Engineer: The target is S015, from Gammaproteobacteria: MLGQNQTEIHQFDVCGRVYYRGVNYTEKEGELAVETVEATSHDEAEALFKSLQDEYARECNRTVERIDITFTIDLTIAESDNDEPYLVM

The starting antibody Fv is: VH: EVQLVQSGAEVKKPGESLKISCKGSGYSVINNLIGWVRQMPGKGLEWMGIILVADPMTRYSPSFQGQVTISADKSITTAYLQWSSLKASDTAMYYCARISWRGRRRIHHWGQGTLVTVSS VL: DIVMTQTPLSSPVTLGQPASISCRSSQSLVRLGNRTYLYWLQQRPGQPPRLLIYEASKLYSGVPDRFSGSGAGTDFTLKISRVEAEDVGVYYCMQDRNAIYTFGGGTKVEIK

Backbone model:
């Protein structure tokens, strides 16, 4: 099977809201988080992003309570100019 | 081309409020990450915080959390920096900058600066 | 917080001679995928900052190739192979971690 052994790695920009345990937020506030990750799918990219947020929180003696993904962009296939990724909503 | 145009210089007294702006142009994508940078007279650069204009969503540098408010009006692609009560120590040049995403984060679009002077 | 420490604070240089600026971070800047979000900025007198180098070693478009960046982990260097009059200004390193940015203290390059 051609696809079994060859999963192309793409670059993704992932942006989301992170809510930390014990911090008072208004309902849709959260804290901005952004990362670029290498993954083979949108779902994998978002999972890697969430794993990174857990790691960063541990470094600051915090715990992630929730992450709401705002966007995930596959930069390998996205149309863009030199300075801009396009949002795919 | 991308341009960031900041509001003009301000002369204020301690205790007064102030809101300065950074208007972006030259792009059609509403995803707009804007950071604010302070430079006190004769000093280096200090990161204050960042906003995703379209949402909006913010993240403050710890030393500026609770000291300023970063906000946005996405309908005019504008980010704001504001103080509820200015201090003499807020005298500085303030820059906005746009963070570019393409898997390679870059900070190459800068506003011209807004000089804020706070004195009795 | 990641602390960025620059040396020297001032670098007087004879026109046409090289300059070298060091930046050290308090923690490794290596990220997943071998990316290092370390930047070099130039601020000419009376002007806003300008991007020179991103990802420690990548030259931004339109920046002269006499500028180069190197380093990994915690130790980074900006070099100017032959200083020109237009290179006078203050140079900053800057790091990016989860949308929190920090600057080095700056290095003033001036012609002696």
């Amino acid at each position: 099977m051609l696809g079994q052994n060859q999963t192309e790695i793409h670059q993704f920009d992932v942006c989301g809201r992170v809510y930390y345990r014990g911090v008072n937020y208004t309902e849709k506030e959260g804290e901005l988080a952004v990362e670029t990750v290498e993954a083979t799918s949108h779902d994998e990219a978002e999972a890697l992003f969430k794993s990174l947020q857990d790691e960063y929180a541990r470094e600051c003696n915090r715990t992630v309570e929730r992450i709401d993904i705002t966007f995930t962009i596959d930069l390998t296939i996205a149309e863009s100019d030199n300075d801009e990724p396009y949002l795919v909503m | 081309e991308v341009q960031l145009v900041q509001s003009g210089a301000e002369v204020k007294k301690p205790g007064e409020s102030l809101k300065i702006s950074c208007k972006g142009s030259g792009y059609s994508v509403i995803n707009n990450l804007i950071g604010w940078v302070r430079q006190m007279p004769g000093k280096g650069l200090e990161w204050m915080g960042i906003i995703l204009v379209a949402d909006p969503m913010t993240r403050y540098s710890p030393s500026f959390q609770g000291q300023v408010t970063i906000s946005a009006d996405k309908s005019i692609t504008t980010a704001y920096l504001q103080w509820s009560s200015l201090k003499a120590s807020d005298t500085a040049m303030y820059y906005c900058a746009r963070i570019s995403w393409r898997g390679r984060r870059r900070i190459h679009h800068w506003g011209q600066g807004t000089l804020v002077t706070v004195s009795s | 917080d990641i602390v960025m420490t620059q040396t020297p604070l001032s670098s007087p240089v004879t026109l046409g001679q090289p300059a070298s600026i060091s930046c050290r971070s308090s923690q490794s800047l290596v990220r997943l995928g071998n990316r290092t979000y370390l930047y070099w900025l130039q601020q000419r007198p009376g002007q806003p900052p300008r991007l020179l180098i991103y990802e420690a070693s990548k030259l931004y478009s339109g920046v002269p190739d006499r500028f180069s960046g190197s380093g990994a982990g915690t130790d980074f260097t900006l070099k100017i192979s032959r200083v020109e009059a237009e290179d006078v200004g203050v140079y900053y390193c800057m790091q990016d971690r989860n949308a929190i940015y920090t600057f080095g203290g700056g290095t003033k390059v001036e012609i002696k």

What is the site like?

Analyst: Target strands offer hydrophobic L32, V34 and F71 among charged R17, E31 and E35, and a helix adds Q53, Y56 and E59. Numbering is sequential along each chain, and residues without a chain label are the target's. Every structure and binding change here is a computed prediction, not an observation.

Engineer: What about heavy-chain L52K and G103E?

Analyst: The leucine grazes C15, L32, T70 and F71, and the glycine grazes L75. Computed binding goes down. Lysine rests against F71, glutamate finds no steady partner, and heavy-chain N31 loses F71. Charge may suit this greasy patch poorly.

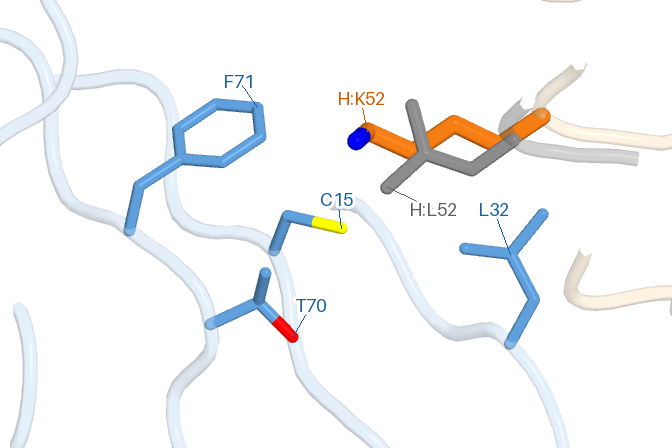
Heavy-chain L52K, with the old side chain gray, the new one orange, and target C15, L32, T70 and F71 blue. Dashes in these pictures mark polar contacts in a single prediction; the text goes by what most predictions agree on, which may be fewer bonds.

Engineer: Heavy-chain M57T with light-chain R97Y?

Analyst: Methionine lies against G16, R17, L32 and T70, while arginine forms a salt bridge with E59. This mutant is predicted to bind far more weakly. No reliable pose emerges, though losing both hydrophobic bulk and a charge pair is a plausible cause.

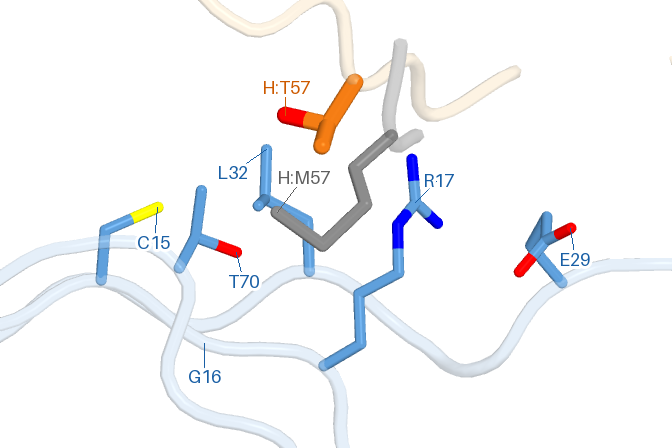
Heavy-chain M57T near target G16, R17, L32 and T70.

Engineer: Heavy-chain I30Y with light-chain N98Q?

Analyst: Isoleucine touches L87; asparagine sits against A33 and Y56 and hydrogen-bonds to Q53. Computed binding goes down sharply. The pose is uncertain, but glutamine's extra length might misplace the amide.

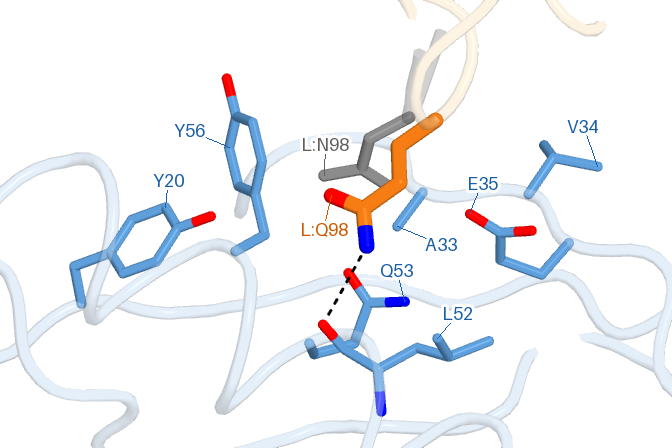
Light-chain N98Q near target A33, Q53 and Y56.

Engineer: And heavy-chain I30Y and R59Y?

Analyst: The isoleucine meets L87. The arginine pairs with E31, lies against L32, and hydrogen-bonds to Y20 and the L32 backbone, despite like-charged R62 nearby. The mutant is predicted to bind much more weakly. It has no dependable pose, and tyrosine probably cannot reproduce that network.

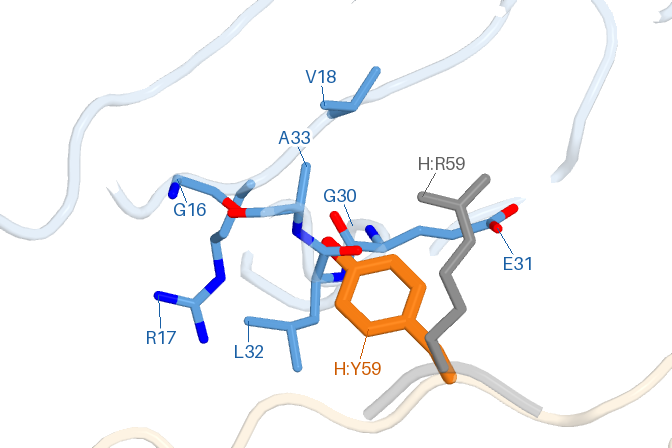
Heavy-chain R59Y overlaid on the earlier pose, near target R17, E31 and L32.

Engineer: What if heavy-chain R59Y accompanies heavy-chain G103H?

Analyst: That replaces E31's partner and the glycine brushing L75. Computed binding goes far down. With no trustworthy structure, the missing arginine is only a suspect.

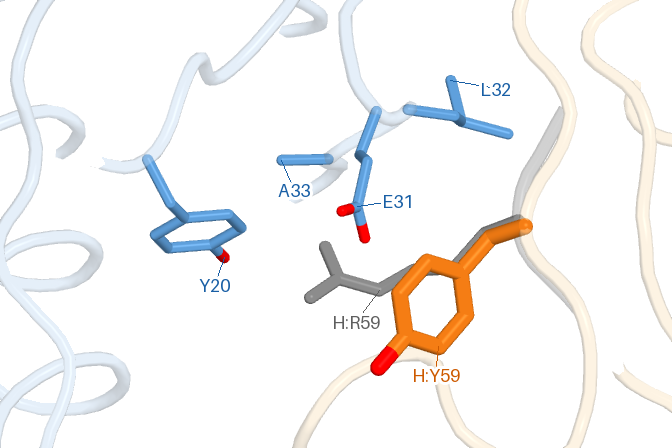
Heavy-chain R59Y on the earlier pose, beside target Y20, E31 and L32.

Engineer: Heavy-chain T58E and W101Y?

Analyst: Threonine shares a backbone hydrogen bond with L32, and tryptophan covers D13 and V34. This pair is predicted to bind more weakly. Glutamate only skims L32, tyrosine moves to P85, and heavy-chain R59 loses Y20, suggesting a loosened grip around the L32 strand.

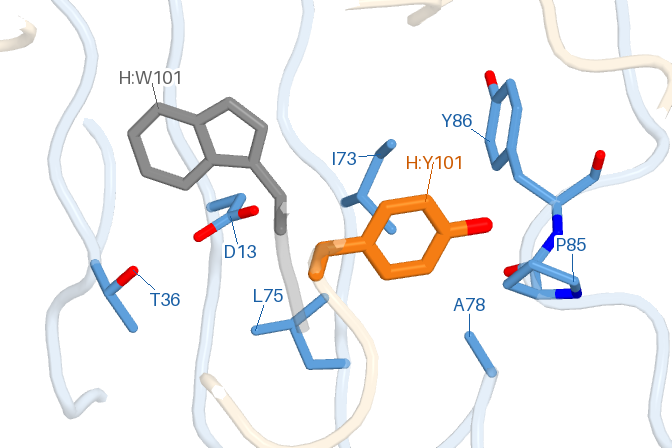
Heavy-chain W101Y near target D13, I73 and P85.

Engineer: Heavy-chain R102K with light-chain A99P?

Analyst: Arginine hydrogen-bonds to S80, and alanine lightly touches L32 and V34. Computed binding goes down. Lysine keeps S80 and adds L75 and Y86, while proline makes no lasting contact. The contacts don't readily explain the decline.

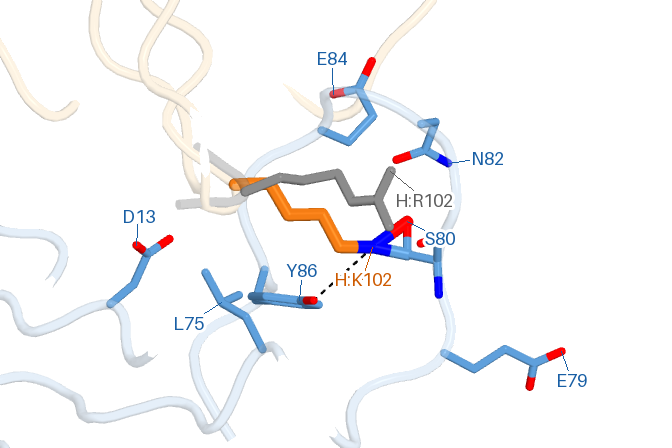
Heavy-chain R102K near target L75, S80 and Y86.

Engineer: Heavy-chain N31L and R59Y?

Analyst: Asparagine rests on F71, and arginine holds Y20, E31 and L32. The mutant is predicted to bind far more weakly. Its placement is unresolved; losing the arginine's network may again matter.

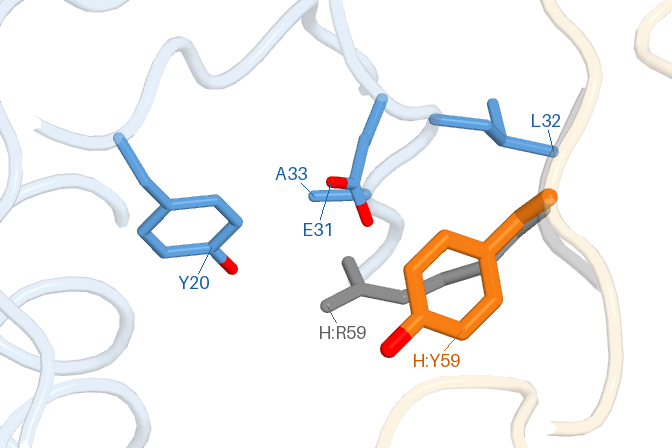
Heavy-chain R59Y superimposed on the earlier pose, with target Y20, E31 and A33.

Engineer: Heavy-chain W101Y and R102G?

Analyst: Tryptophan contacts D13 and V34, and arginine bonds to S80. Computed binding is about unchanged, so the start remains the best design so far. Tyrosine meets V34 and F71, the glycine backbone bonds to D13, and heavy-chain R104 and R106 form salt bridges with D81. The loop apparently trades contacts evenly.

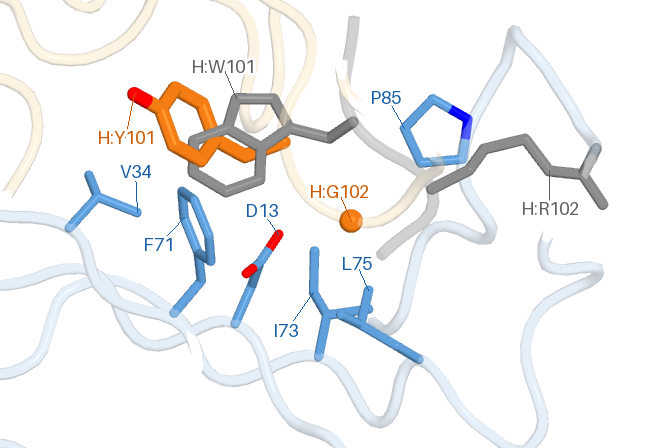
Heavy-chain W101Y and R102G near target D13, V34 and F71, with the old binder laid onto the new pose.

Engineer: Heavy-chain R59Y with light-chain R35I?

Analyst: The first arginine pairs with E31, and the second hydrogen-bonds to Q11. Computed binding goes down steeply. No pose is convincing, but both replacements remove charge that may suit this acidic target.

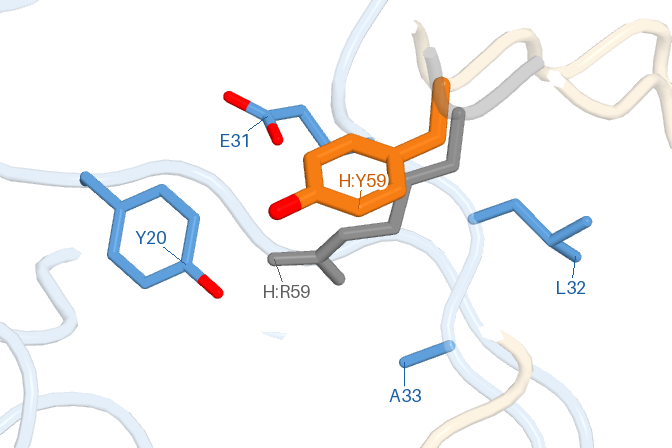
Heavy-chain R59Y placed on the earlier pose, near target Y20, E31 and L32.

Engineer: Heavy-chain R102G with light-chain N98P?

Analyst: Arginine engages S80; asparagine engages A33, Q53 and Y56. This mutant is predicted to bind more weakly. The glycine backbone bonds to D13 and T36, and proline lies against V34 and E35. Giving up the helix contacts may be the cost.

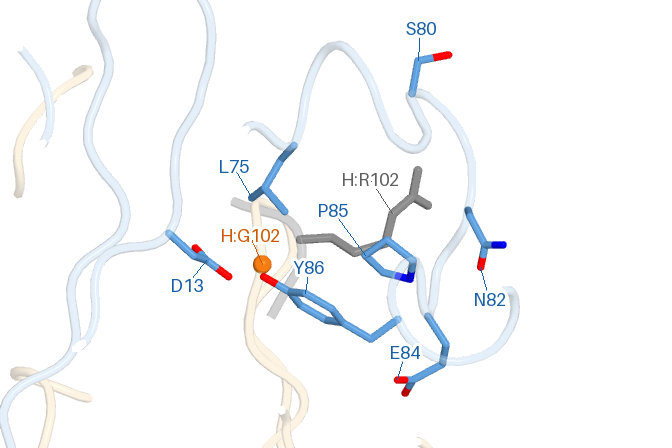
Heavy-chain R102G near target D13, L75 and S80.

Engineer: Heavy-chain M57L with light-chain Y37R?

Analyst: Methionine contacts G16, R17, L32 and T70, while tyrosine scarcely reaches T36. Computed binding goes up, and both replacements carry forward in the best design so far. Leucine fits against R17, E31 and L32. Arginine forms a salt bridge with E35 and a hydrogen bond with T36, and light-chain G33 gains a backbone bond with E38. Adding a complementary charge while keeping L32 covered probably helps, though neither replacement is tested alone.

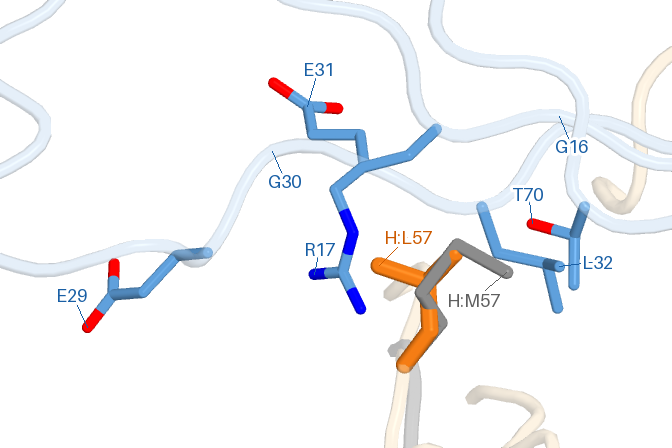
Heavy-chain M57L near target R17, E31 and L32.

Engineer: From there, heavy-chain S28R and L57W?

Analyst: Serine brushes Y86 and V88; leucine touches R17, E31 and L32. The mutant is predicted to bind much more weakly. There is no credible pose to inspect, but tryptophan may be too bulky here.

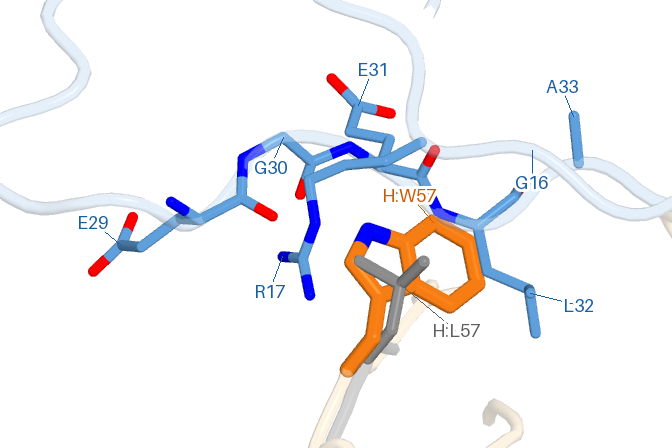
Heavy-chain L57W overlaid on the earlier pose, near target R17, E31 and L32.

Engineer: Heavy-chain T58V with light-chain N98W?

Analyst: Threonine pairs with the L32 backbone. Asparagine contacts A33, Q53 and Y56, and its backbone now bonds to E35. Computed binding goes down markedly. Valine preserves the L32 bond, whereas tryptophan lies against L52, E55 and Y56 without either of asparagine's hydrogen bonds. Bulk seems a poor substitute for them.

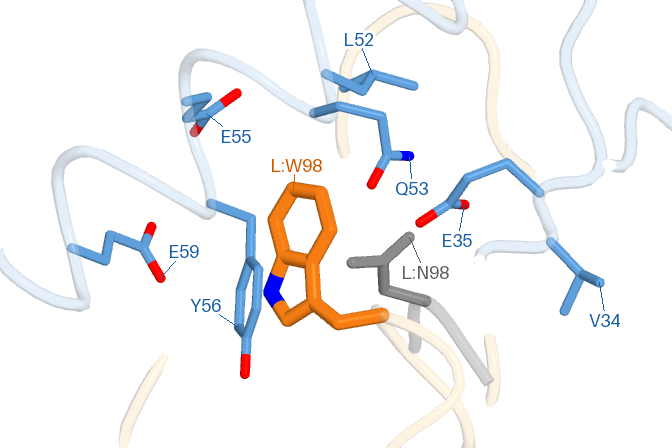
Light-chain N98W near target L52, Q53, E55 and Y56.

Engineer: Light-chain G33R and N98Y?

Analyst: Glycine pairs with the E38 backbone, and asparagine holds A33, E35, Q53 and Y56. This one is predicted to bind far more weakly. The pose shifts: arginine reaches E44 but loses the E38 backbone bond, tyrosine keeps E35 and Y56 but loses Q53, and heavy-chain N31 and L52 leave F71. The larger side chains may displace the antibody.

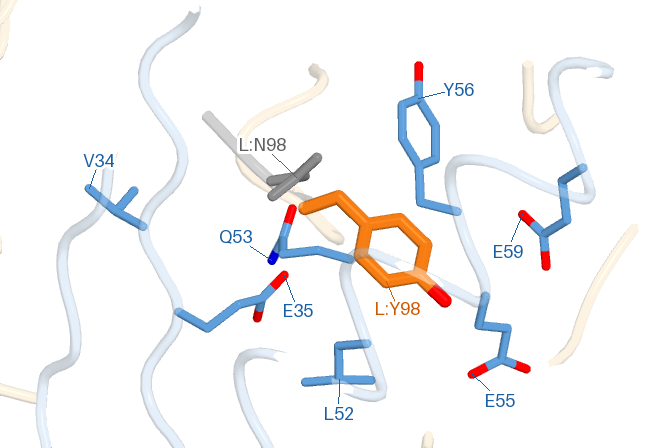
Light-chain N98Y near target E35, L52, Q53 and Y56.

Engineer: Heavy-chain V29S and L33F?

Analyst: Valine has no steady contact, and leucine just grazes L32. The mutant is predicted to bind more tightly and becomes the best design so far. Serine also lacks a steady contact, but phenylalanine nestles against C15, L32 and F71. The ring plausibly fills that hydrophobic patch, although an indirect contribution from serine remains possible.

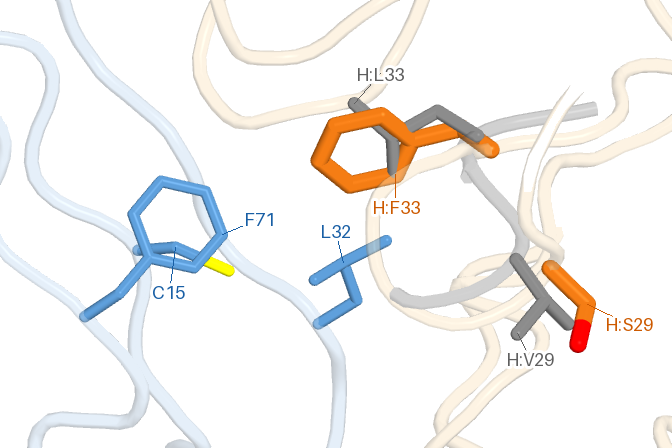
Heavy-chain L33F and V29S, with target C15, L32 and F71.

Engineer: Which design is best overall?

Analyst: The one with heavy-chain V29S, L33F and M57L and light-chain Y37R. It is predicted to bind far more tightly than the start, with moderate confidence in its interface: VH: EVQLVQSGAEVKKPGESLKISCKGSGYSSINNFIGWVRQMPGKGLEWMGIILVADPLTRYSPSFQGQVTISADKSITTAYLQWSSLKASDTAMYYCARISWRGRRRIHHWGQGTLVTVSS VL: DIVMTQTPLSSPVTLGQPASISCRSSQSLVRLGNRTRLYWLQQRPGQPPRLLIYEASKLYSGVPDRFSGSGAGTDFTLKISRVEAEDVGVYYCMQDRNAIYTFGGGTKVEIK

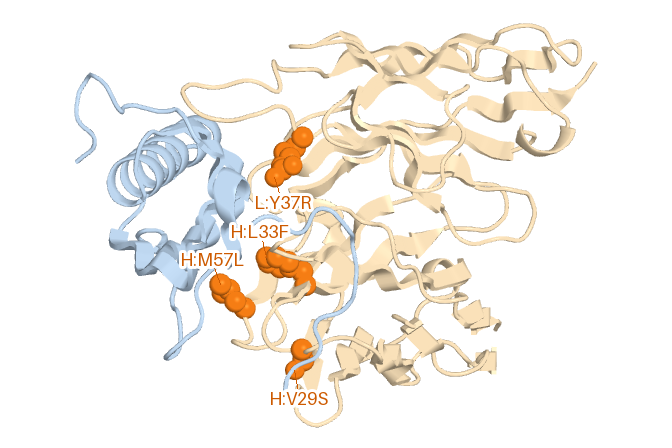
The final complex, with the target pale blue, the binder pale orange and the replaced side chains as orange spheres.

Engineer: So what does this target want?

Analyst: The predictions favor hydrophobic cover around L32, with an aromatic ring at heavy-chain 33 and a medium aliphatic side chain at heavy-chain 57. Around that, they favor arginines at heavy-chain 59 for E31, light-chain 97 for E59, and light-chain 37 for T36, although its E35 salt bridge is absent from the final model. Light-chain N98 supplies a compact amide for Q53, and heavy-chain T58 and light-chain G33 pair with the target's backbone.

Heavy-chain 101 and 102 tolerate some change. The predictions disfavor tyrosine at heavy-chain 59, threonine or tryptophan at heavy-chain 57, and proline or larger side chains at light-chain 98. Because the replacements all come in pairs, each single-position preference remains an inference.